# Side-chain replacements in a minibinder for the iron donor protein CyaY

The target is the iron donor protein CyaY from Rhodospirillaceae, possibly a single domain of it.

Target sequence: MSLDENRFITLADQLIERIADAVEDNLETADADIQSGILTITVPGLGQYVINKHTPNREIWVSSPKSGAYHFAHRDGAWVSTRDAAVVLAPLLSAELGVAV

Starting binder, the first baseline: KRKRKRKDELKNLSEKIAFYIKAFLIQLKNGYNYSIREYGGKNLGEFIEFIKKEIEFFLLQLEEFIKKELEEEKKKQ

A model of the two together, with the target as the first chain:
């Protein structure tokens, strides 16, 4: 029925680490910091993102200084907004940050 | 600005809680700024309700976070 908790945590932590690495590799002016499983991305001129897990719902929650709050669920290898299936986490962040994540 | 390694993981409970609160304040600020652009000046009641829901979710998450961290601190002591 629902995604297993340990499976969710593994997938979510992998995604968060991948995003942090991509920001550090590709967006020289930004800073990425992961503490207690919470990723904060500081982008000069744009603001700060927060990306964290909401384990009870099996969701990744993203707060964007540009476009607000999103809740993503894992679907077939991607993280898709629960509010709008056309919104996928990686393309959204890539477009807003101007670099691939 | 120079590229650098990500910061080391925080160790003590009070620093972890402070970081969690800081992350929430960023989330609230982002939600507030976005809501002002979308709702500002149109309906005060709807704006206040949005803020209440954000705070409600934060308090639930904070409680779960603190419980988890206190369990881990017990194991270390």
């Amino acid at each position: 029925m629902s995604l297993d908790e340990n499976r969710f945590i593994t997938l979510a932590d992998q995604l968060i680490e991948r995003i942090a690495d991509a920001v550090e590799d590709n967006l020289e002016t930004a800073d990425a910091d992961i503490q207690s499983g919470i990723l904060t991305i500081t982008v000069p001129g744009l603001g700060q993102y927060v990306i964290n897990k909401h384990t009870p719902n099996r969701e990744i929650w993203v707060s964007s200084p540009k476009s607000g709050a999103y809740h993503f669920a894992h679907r077939d290898g991607a993280w898709v907004s629960t509010r709008d299936a056309a919104v996928v986490l990686a393309p959204l962040l890539s477009a807003e940050l101007g670099v691939a994540v | 600005k120079r590229k650098r390694k990500r910061k080391d993981e925080l160790k003590n409970l009070s620093e972890k809680i402070a970081f969690y609160i800081k992350a929430f304040l960023i989330q609230l600020k982002n939600g507030y700024n976005y809501s002002i652009r979308e709702y500002g000046g149109k309906n005060l009641g709807e704006f206040i309700e949005f803020i209440k829901k954000e705070i409600e979710f934060f308090l639930l998450q904070l409680e779960e976070f603190i419980k988890k961290e206190l369990e881990e601190e017990k194991k270390k002591q």

Every structure and every binding outcome here is computed from predicted models; nothing has been measured.

## Trial 1: lysine 3 to arginine, arginine 6 to glutamate, isoleucine 17 to valine

Problem: In the binder's N-terminal loop, Lys3 sits just within reach of the target's Glu24. Arg6 forms salt bridges with the target's Glu17 and Asp21 and lies against Ala20, Glu24, Ala32 and Ile34. Ile17, on the first helix, has no steady target contact. Does this triple replacement compromise recognition of the target?

Solution: Yes, predicted recognition is compromised, and the baseline stays. The model doesn't settle on a reliable placement, so new contacts can't be read. A likely factor is charge, since Glu6 would bring a negative side chain to an acidic patch, but three replacements arrive together and none can be blamed alone.

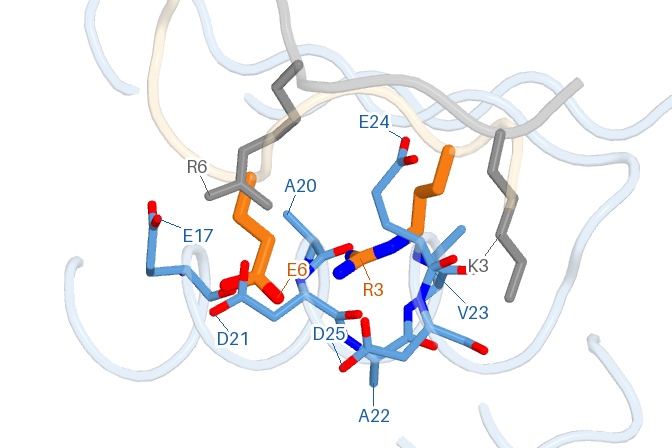
Arginine 6 to glutamate and lysine 3 to arginine, with the variant laid onto the earlier pose: old side chains gray, new ones orange, and target residues, including Glu17, Asp21 and Glu24, blue. In every panel, a dashed line is a polar contact in that particular model; the text goes by what most predictions agree on, which may be fewer bonds.

## Trial 2: glutamate 64 to aspartate

Problem: Glu64 is on the binder's second helix and makes no steady contact with the target. Quick q: does glutamate 64 to aspartate make the binder bind the target better?

Solution: No, predicted binding stays about the same, and the baseline is kept. Asp64 makes no steady contact either, though the binder's Ala23 now meets the target's Ile38. The replacement keeps the negative charge and only shortens the side chain, which probably explains the small effect.

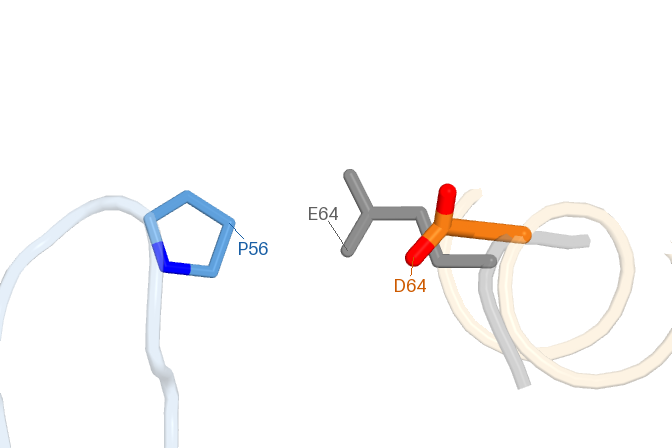
Glutamate 64 to aspartate, with the target's Pro56.

## Trial 3: tyrosine 34 to alanine

Problem: Tyr34, on the binder's first helix, rests its ring against the target's Ser67 and Gly68. Does tyrosine 34 to alanine improve binding to the target?

Solution: No, it's predicted to be roughly neutral, and the baseline is unchanged. Ala34 is only marginally in contact with Ser67 and Gly68, while the binder's Leu60 picks up the target's Pro56. The ring's contact with two very small residues is probably worth little here.

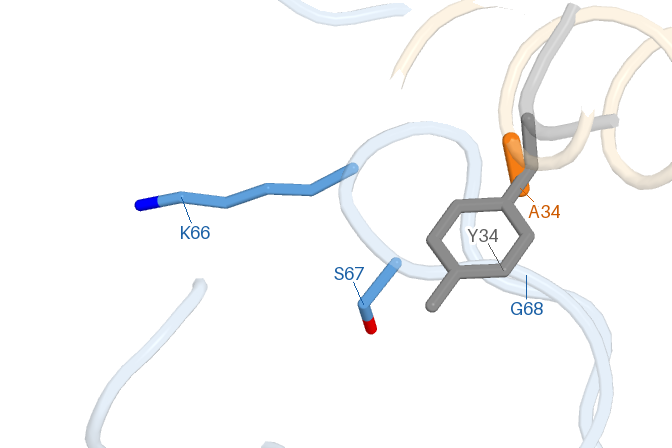
Tyrosine 34 to alanine, with the target's Lys66, Ser67 and Gly68.

## Trial 4: lysine 7 to aspartate, phenylalanine 19 to tyrosine, phenylalanine 57 to tyrosine

Problem: Lys7, in the binder's loop, lies against the target's Asp33. Phe19, on the first helix, covers Gln35 and Ile38, and Phe57, on the second, meets Trp61. Tell me whether these three replacements affect how the binder binds the target.

Solution: They don't appear to; predicted binding is about the same and the baseline stays. Asp7 hydrogen-bonds to the backbone of the target's Ser36. Tyr19 keeps its predecessor's contacts and adds hydrogen bonds to the backbone of Gln35 and Ile38, while Tyr57 touches His54 as well as Trp61. The binder's Arg2 and Arg4 gain salt bridges with Asp21, but Leu10 loses its backbone hydrogen bond to Gln35. Gains and losses may simply offset each other.

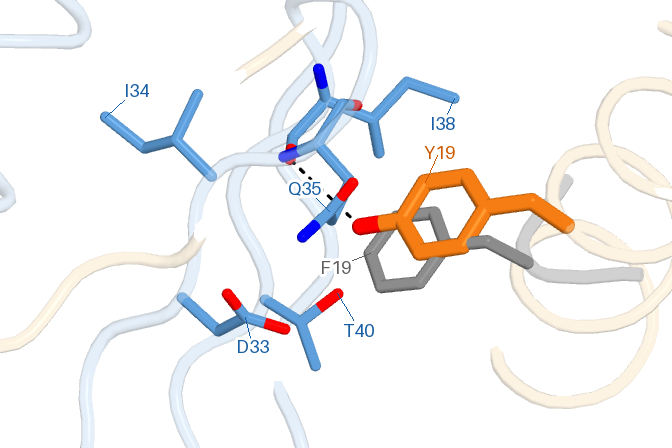
Phenylalanine 19 to tyrosine, with target residues including Gln35 and Ile38.

## Trial 5: lysine 7 to arginine

Problem: The baseline still has Lys7 in the binder's loop, against the target's Asp33. Is binding impaired by lysine 7 to arginine?

Solution: No, predicted binding is preserved at about the same level, and the baseline stays. Arg7 takes over the salt bridges with the target's Glu17 and Asp21 that belonged to the binder's Arg6, and also touches Ile34. Arg6 moves to Asp31 and Asp33. One positive side chain seems to stand in for another on an acidic surface, with little net change.

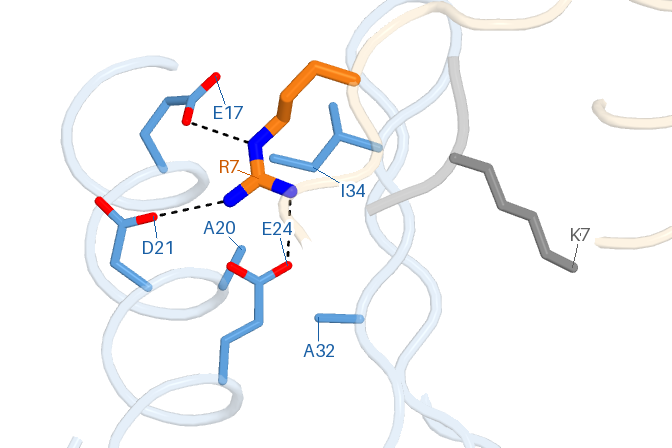
Lysine 7 to arginine, with the old binder laid onto the new pose and target residues including Glu17, Asp21 and Ile34.

## Trial 6: phenylalanine 19 to histidine, glutamine 61 to tyrosine

Problem: Phe19, on the binder's first helix, covers the target's Gln35 and Ile38. Gln61, on the second, only grazes Asn52 and Lys53. What's the effect of this pair of replacements on binding to the target?

Solution: Negative, by prediction, so the baseline stays. No dependable placement emerges for the variant, which leaves no new contacts to interpret. The cause stays open, and the two replacements can't be separated here.

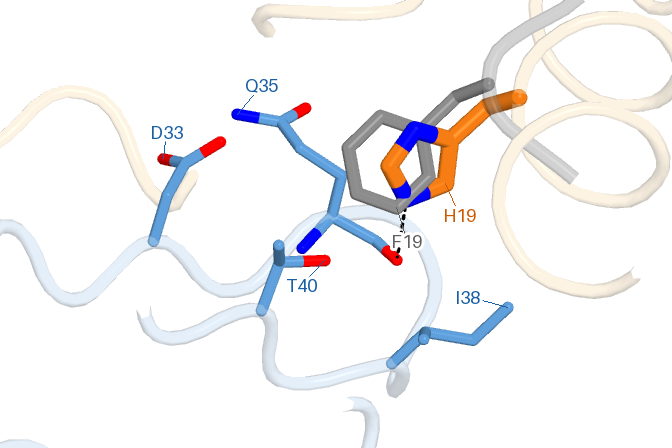
Phenylalanine 19 to histidine, with target residues including Gln35 and Ile38.

## Trial 7: glutamine 27 to arginine

Problem: Gln27, on the binder's first helix, lies against the target's Val50 and Ser63. Does glutamine 27 to arginine compromise recognition of the target?

Solution: No, predicted recognition improves by a large margin, and this design becomes the new baseline. Arg27 keeps both contacts and adds a hydrogen bond to the target's Asn52. Elsewhere on the binder, Phe57 reaches Lys53 and Leu60 reaches Pro56, while Ala23 loses Val50. Arginine is longer than glutamine, which plausibly lets it keep the old contacts and still reach a polar partner.

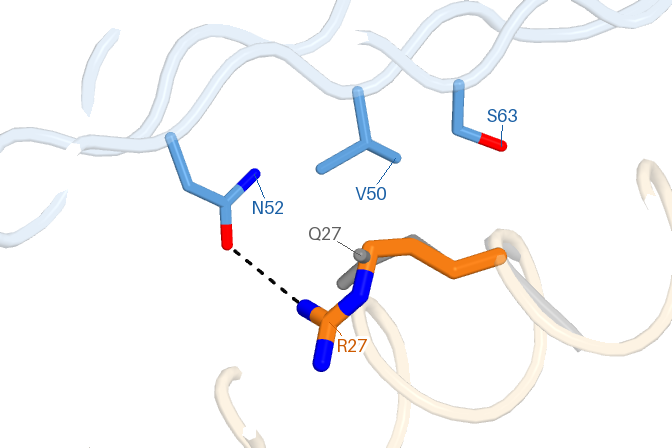
Glutamine 27 to arginine, with the target's Val50, Asn52 and Ser63.

## Trial 8: arginine 27 to tyrosine, glutamine 61 to tyrosine

Problem: In the new baseline, the binder's Arg27 touches the target's Val50 and Ser63 and hydrogen-bonds to Asn52. Gln61, on the second helix, also hydrogen-bonds to Asn52. Quick q: does this double replacement make the binder bind the target better?

Solution: No, it's predicted to bind far worse, and the baseline stays. The variant has no trustworthy placement, so its contacts can't be compared. Losing arginine's charge and reach may matter, but the change at 61 comes along with it.

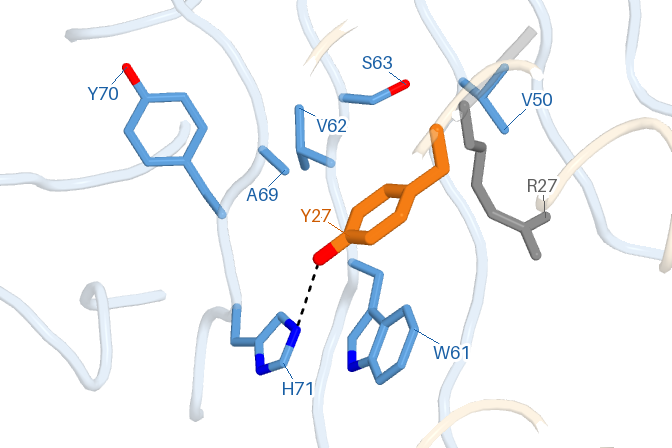
Arginine 27 to tyrosine, with target residues including Trp61, Ser63 and His71.

## Trial 9: phenylalanine 19 to histidine, phenylalanine 50 to tryptophan

Problem: Phe19 covers the target's Gln35 and Ile38, and Phe50, on the binder's second helix, sits against Ala69. Does this pair of replacements improve binding to the target?

Solution: No, it's predicted to make binding worse, and the baseline is kept. His19 hydrogen-bonds to the backbone of Gln35 and still touches that residue, but no longer Ile38. Trp50 meets Ala69 as before. The binder's Ala23 gains Ile38, and Lys7 loses Asp33. The lost greasy contact at 19 may contribute, though the pair isn't separated.

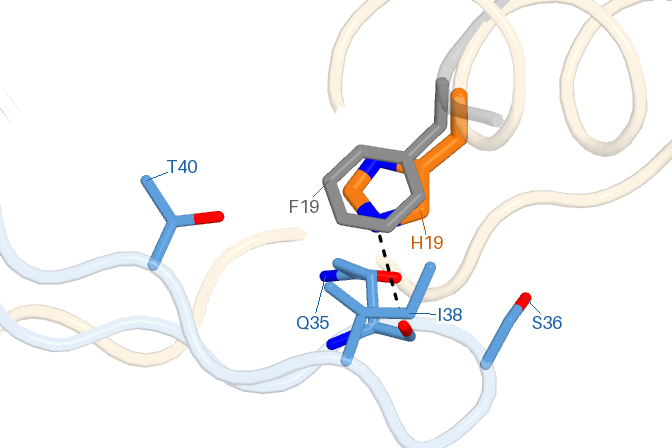
Phenylalanine 19 to histidine, with target residues including Gln35 and Ile38.

## Trial 10: tyrosine 34 to alanine, serine 35 to histidine, phenylalanine 50 to tryptophan

Problem: On the binder's first helix, Tyr34 touches the target's Ser67 and Gly68, and Ser35 has no steady target contact. On the second, Phe50 meets Ala69. Tell me whether these three replacements affect how the binder binds the target.

Solution: They seem to: predicted binding improves, and this design becomes the new baseline. Yet the contacts hardly show why. Ala34 is only loosely near Ser67 and Gly68, His35 touches nothing steadily, and Trp50 still meets Ala69. The credit belongs to the trio, not to any one member.

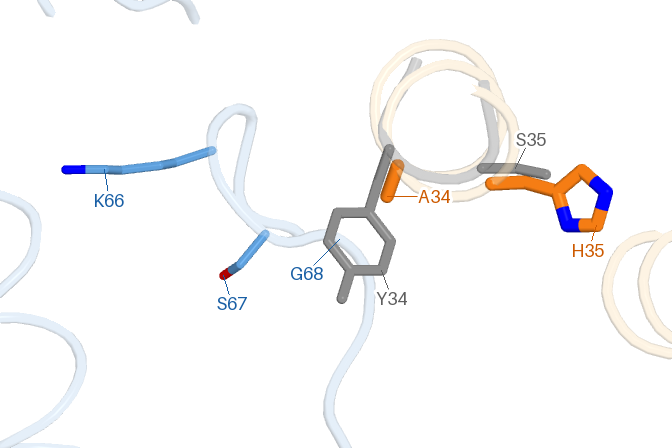
Tyrosine 34 to alanine and serine 35 to histidine, with the target's Lys66, Ser67 and Gly68.

## Trial 11: glycine 31 to alanine

Problem: Gly31, on the binder's first helix, has no steady contact with the target. Is binding impaired by glycine 31 to alanine?

Solution: Yes, it's predicted to be badly impaired, and the baseline stays. Ala31 makes no steady target contact either, but the binder's Arg27 loses Trp61 and Phe57 loses Lys53. The added methyl group may be crowding something within the binder, an effect that target contacts alone can't confirm.

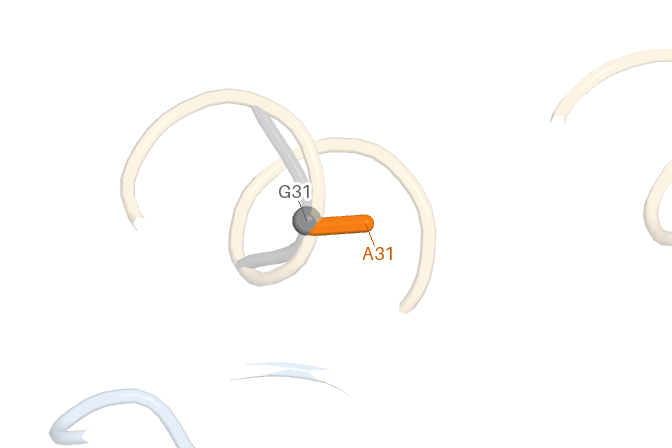
Glycine 31 to alanine, with no target residue close enough to be drawn.

## Trial 12: arginine 6 to glutamate, arginine 27 to tyrosine, glutamine 61 to tyrosine

Problem: In this baseline the binder's Arg6 is only loosely near the target's Ala32, Asp33 and Ile34. Arg27 touches Val50, Trp61 and Ser63 and hydrogen-bonds to Asn52, while Gln61 skims Ile38 and Asn52. What's the effect of this triple replacement on binding to the target?

Solution: Negative, by prediction, and strongly so; the baseline stays. The binder shifts on the target. Glu6 has no steady contact, and Tyr61 meets His54. Tyr27 touches Trp61, Val62, Ser63 and Ala69 and hydrogen-bonds to His71, but Asn52 is lost, as are Phe57's contacts with Asn52 and Lys53. Two positive charges disappear from the binder, a plausible cost against an acidic target, though the three replacements remain entangled.

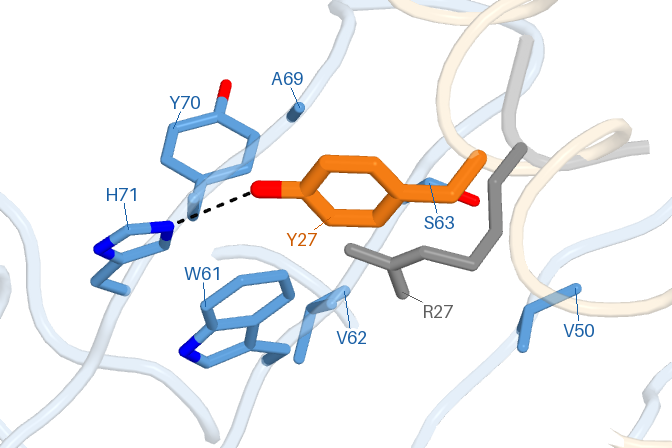
Arginine 27 to tyrosine, with target residues including Trp61, Ser63 and His71.

## Trial 13: leucine 10 to arginine, glutamate 54 to lysine

Problem: Leu10, in the binder's loop, touches the target's Gln35 and hydrogen-bonds to it through its own backbone. Glu54, on the second helix, is at the edge of Trp61. Does this double replacement compromise recognition of the target?

Solution: Yes, predicted recognition is severely compromised, and the baseline stays. Neither Arg10 nor Lys54 makes a steady contact. The binder's Lys11 reaches Gln35 instead, and Arg27 loses Trp61 and Ser63. Losing the Leu10 anchor may be part of the reason, but the pair can't be split.

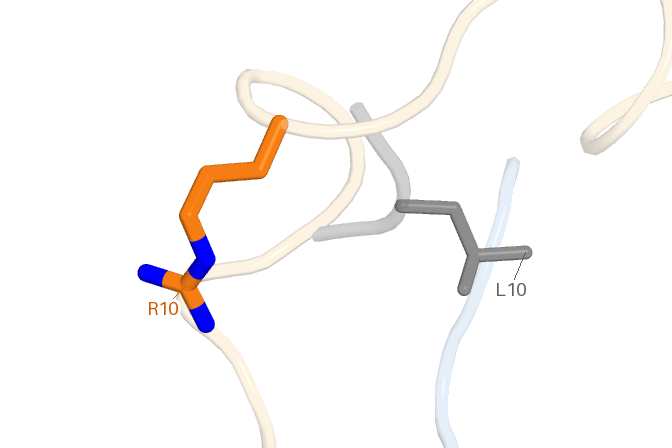
Leucine 10 to arginine, with the old binder laid onto the new pose and no target residue close enough to be drawn.

## Trial 14: phenylalanine 57 to leucine, glutamine 61 to tyrosine

Problem: On the binder's second helix, Phe57 lies across the target's Asn52, Lys53, His54 and Trp61, and Gln61 skims Ile38 and Asn52. Quick q: does this pair of replacements make the binder bind the target better?

Solution: Yes, predicted binding goes up, and this design becomes the new baseline. The binder shifts. Leu57 touches His54 and Trp61, with a hydrogen bond from its backbone to His54, and Tyr61 also meets His54. On the first helix, Tyr20 hydrogen-bonds to the backbone of Ser36, Ala23 reaches Ile38 and Phe24 reaches Trp61, while Arg27 gives up Val50 and Asn52. A smaller residue at 57 beside an aromatic at 61 may suit this shifted placement; the credit is shared.

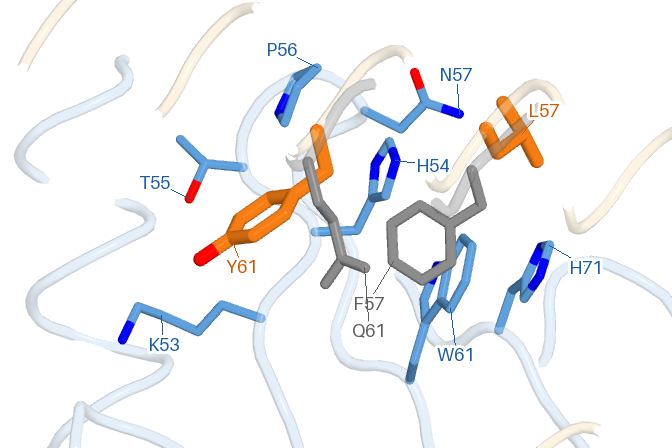
Phenylalanine 57 to leucine and glutamine 61 to tyrosine, with the old binder laid onto the new pose and target residues including His54 and Trp61.

## Trial 15: phenylalanine 19 to histidine

Problem: Phe19 still covers the target's Gln35 and Ile38 from the binder's first helix. Does phenylalanine 19 to histidine, on its own, improve binding to the target?

Solution: No, it's predicted to be roughly neutral, and the baseline stays. His19 keeps both contacts and adds a hydrogen bond to the backbone of Gln35. The polar gain may balance the loss of a greasier ring.

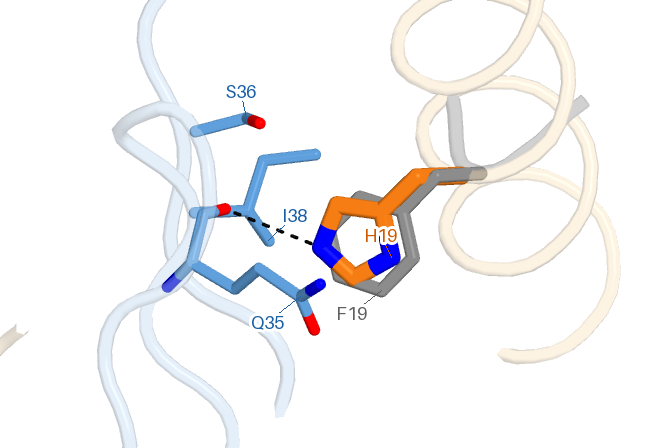
Phenylalanine 19 to histidine, with the target's Gln35, Ser36 and Ile38.

## Trial 16: arginine 27 to valine

Problem: Since the shift, the binder's Arg27 touches the target's Trp61, Ser63 and Ala69, and hydrogen-bonds to His71 and to the backbone of Val62 and Tyr70. Tell me whether arginine 27 to valine affects how the binder binds the target.

Solution: It seems to: predicted binding weakens by a large margin, and the baseline stays. Val27 touches only Val50 and Ser63. Three other binder contacts go too: Leu10 with Gln35, Phe24 with Trp61 and Asn30 with Ser63. Valine is short and can't hydrogen-bond through its side chain, which probably accounts for much of the loss.

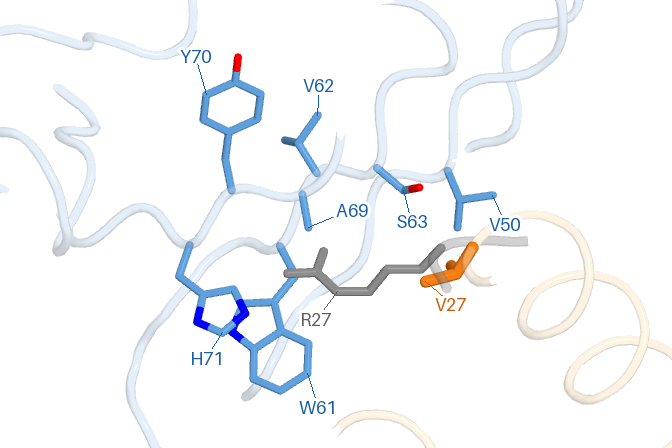
Arginine 27 to valine, with target residues including Trp61, Ser63, Tyr70 and His71.

## Trial 17: phenylalanine 19 to histidine, arginine 27 to tyrosine

Problem: Phe19 covers the target's Gln35 and Ile38. Arg27 has the same contacts with Trp61, Ser63 and Ala69, and the same hydrogen bonds to His71 and the backbone of Val62 and Tyr70. Is binding impaired by this double replacement?

Solution: Yes, it's predicted to be impaired, and the baseline stays. His19 behaves as it does alone, where it is neutral on this same baseline, so suspicion falls on position 27. Tyr27 covers Trp61, Val62, Ser63 and Ala69 and keeps the hydrogen bond to His71, but loses those to the backbone. Its ring apparently doesn't replace arginine's wider polar reach.

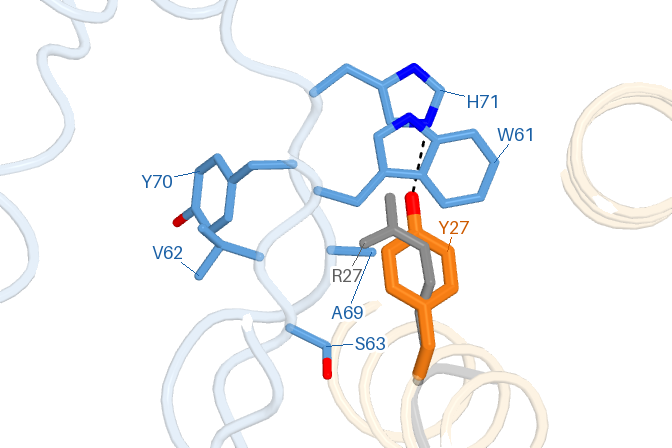
Arginine 27 to tyrosine, with target residues including Trp61, Tyr70 and His71.

## Trial 18: glutamate 64 to glutamine

Problem: Glu64, on the binder's second helix, now touches the target's Pro56 and lies near Glu5, a like charge. What's the effect of glutamate 64 to glutamine on binding to the target?

Solution: Neutral, by prediction, and the baseline stays. Gln64 still touches Pro56. The binder's Arg6 gains a salt bridge with Glu17, while Tyr20 loses the backbone of Ser36 and Glu54 loses Trp61. Any relief from removing the like charge is perhaps offset by those losses.

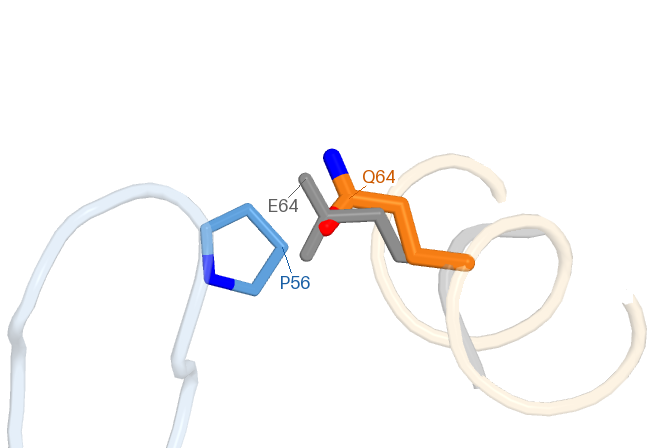
Glutamate 64 to glutamine, with the target's Pro56.

## The design that stands at the end

The overall best is the design from trial 14, predicted to bind far better than the starting one. It carries arginine 27, alanine 34, histidine 35, tryptophan 50, leucine 57 and tyrosine 61.

Final binder: KRKRKRKDELKNLSEKIAFYIKAFLIRLKNGYNAHIREYGGKNLGEFIEWIKKEIELFLLYLEEFIKKELEEEKKKQ

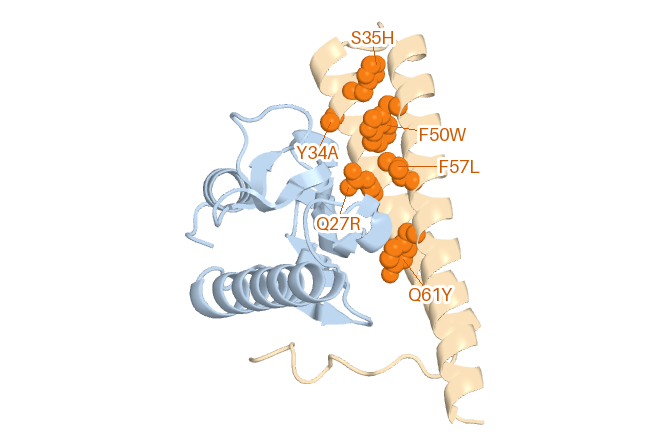
The whole final complex, with the target pale blue, the binder pale orange, and the side chains that differ from the start as orange spheres.

## What this target wants from a binder

The predictions favor arginine at binder position 27 above all. It is long, positively charged and able to hydrogen-bond around the target's Trp61, Val62, Tyr70 and His71. Glutamine is clearly weaker there, valine alone is far worse, and tyrosine loses in every combination tried.

The binder's N-terminal loop is best kept basic, facing the target's Glu17 and Asp21. Lysine and arginine are interchangeable at 7, and even aspartate is tolerated there in company. Glutamate at 6 appears only in losing combinations, so avoiding it is a sensible precaution, not a proven rule.

Position 19 wants an aromatic side chain over Gln35 and Ile38. Phenylalanine and histidine are predicted to be equivalent in the final setting, although histidine loses in some combinations. Leucine 10 and glutamate 54 are worth keeping, since changing both is costly, but which one matters more is unknown.

On the second helix, leucine 57 with tyrosine 61 suits His54 and Trp61 as a pair. Tryptophan 50 belongs to a successful trio whose benefit the contacts don't explain. Glycine 31 should stay, even though it doesn't touch the target. Positions 34 and 64 look forgiving when changed alone, so effort is better spent elsewhere.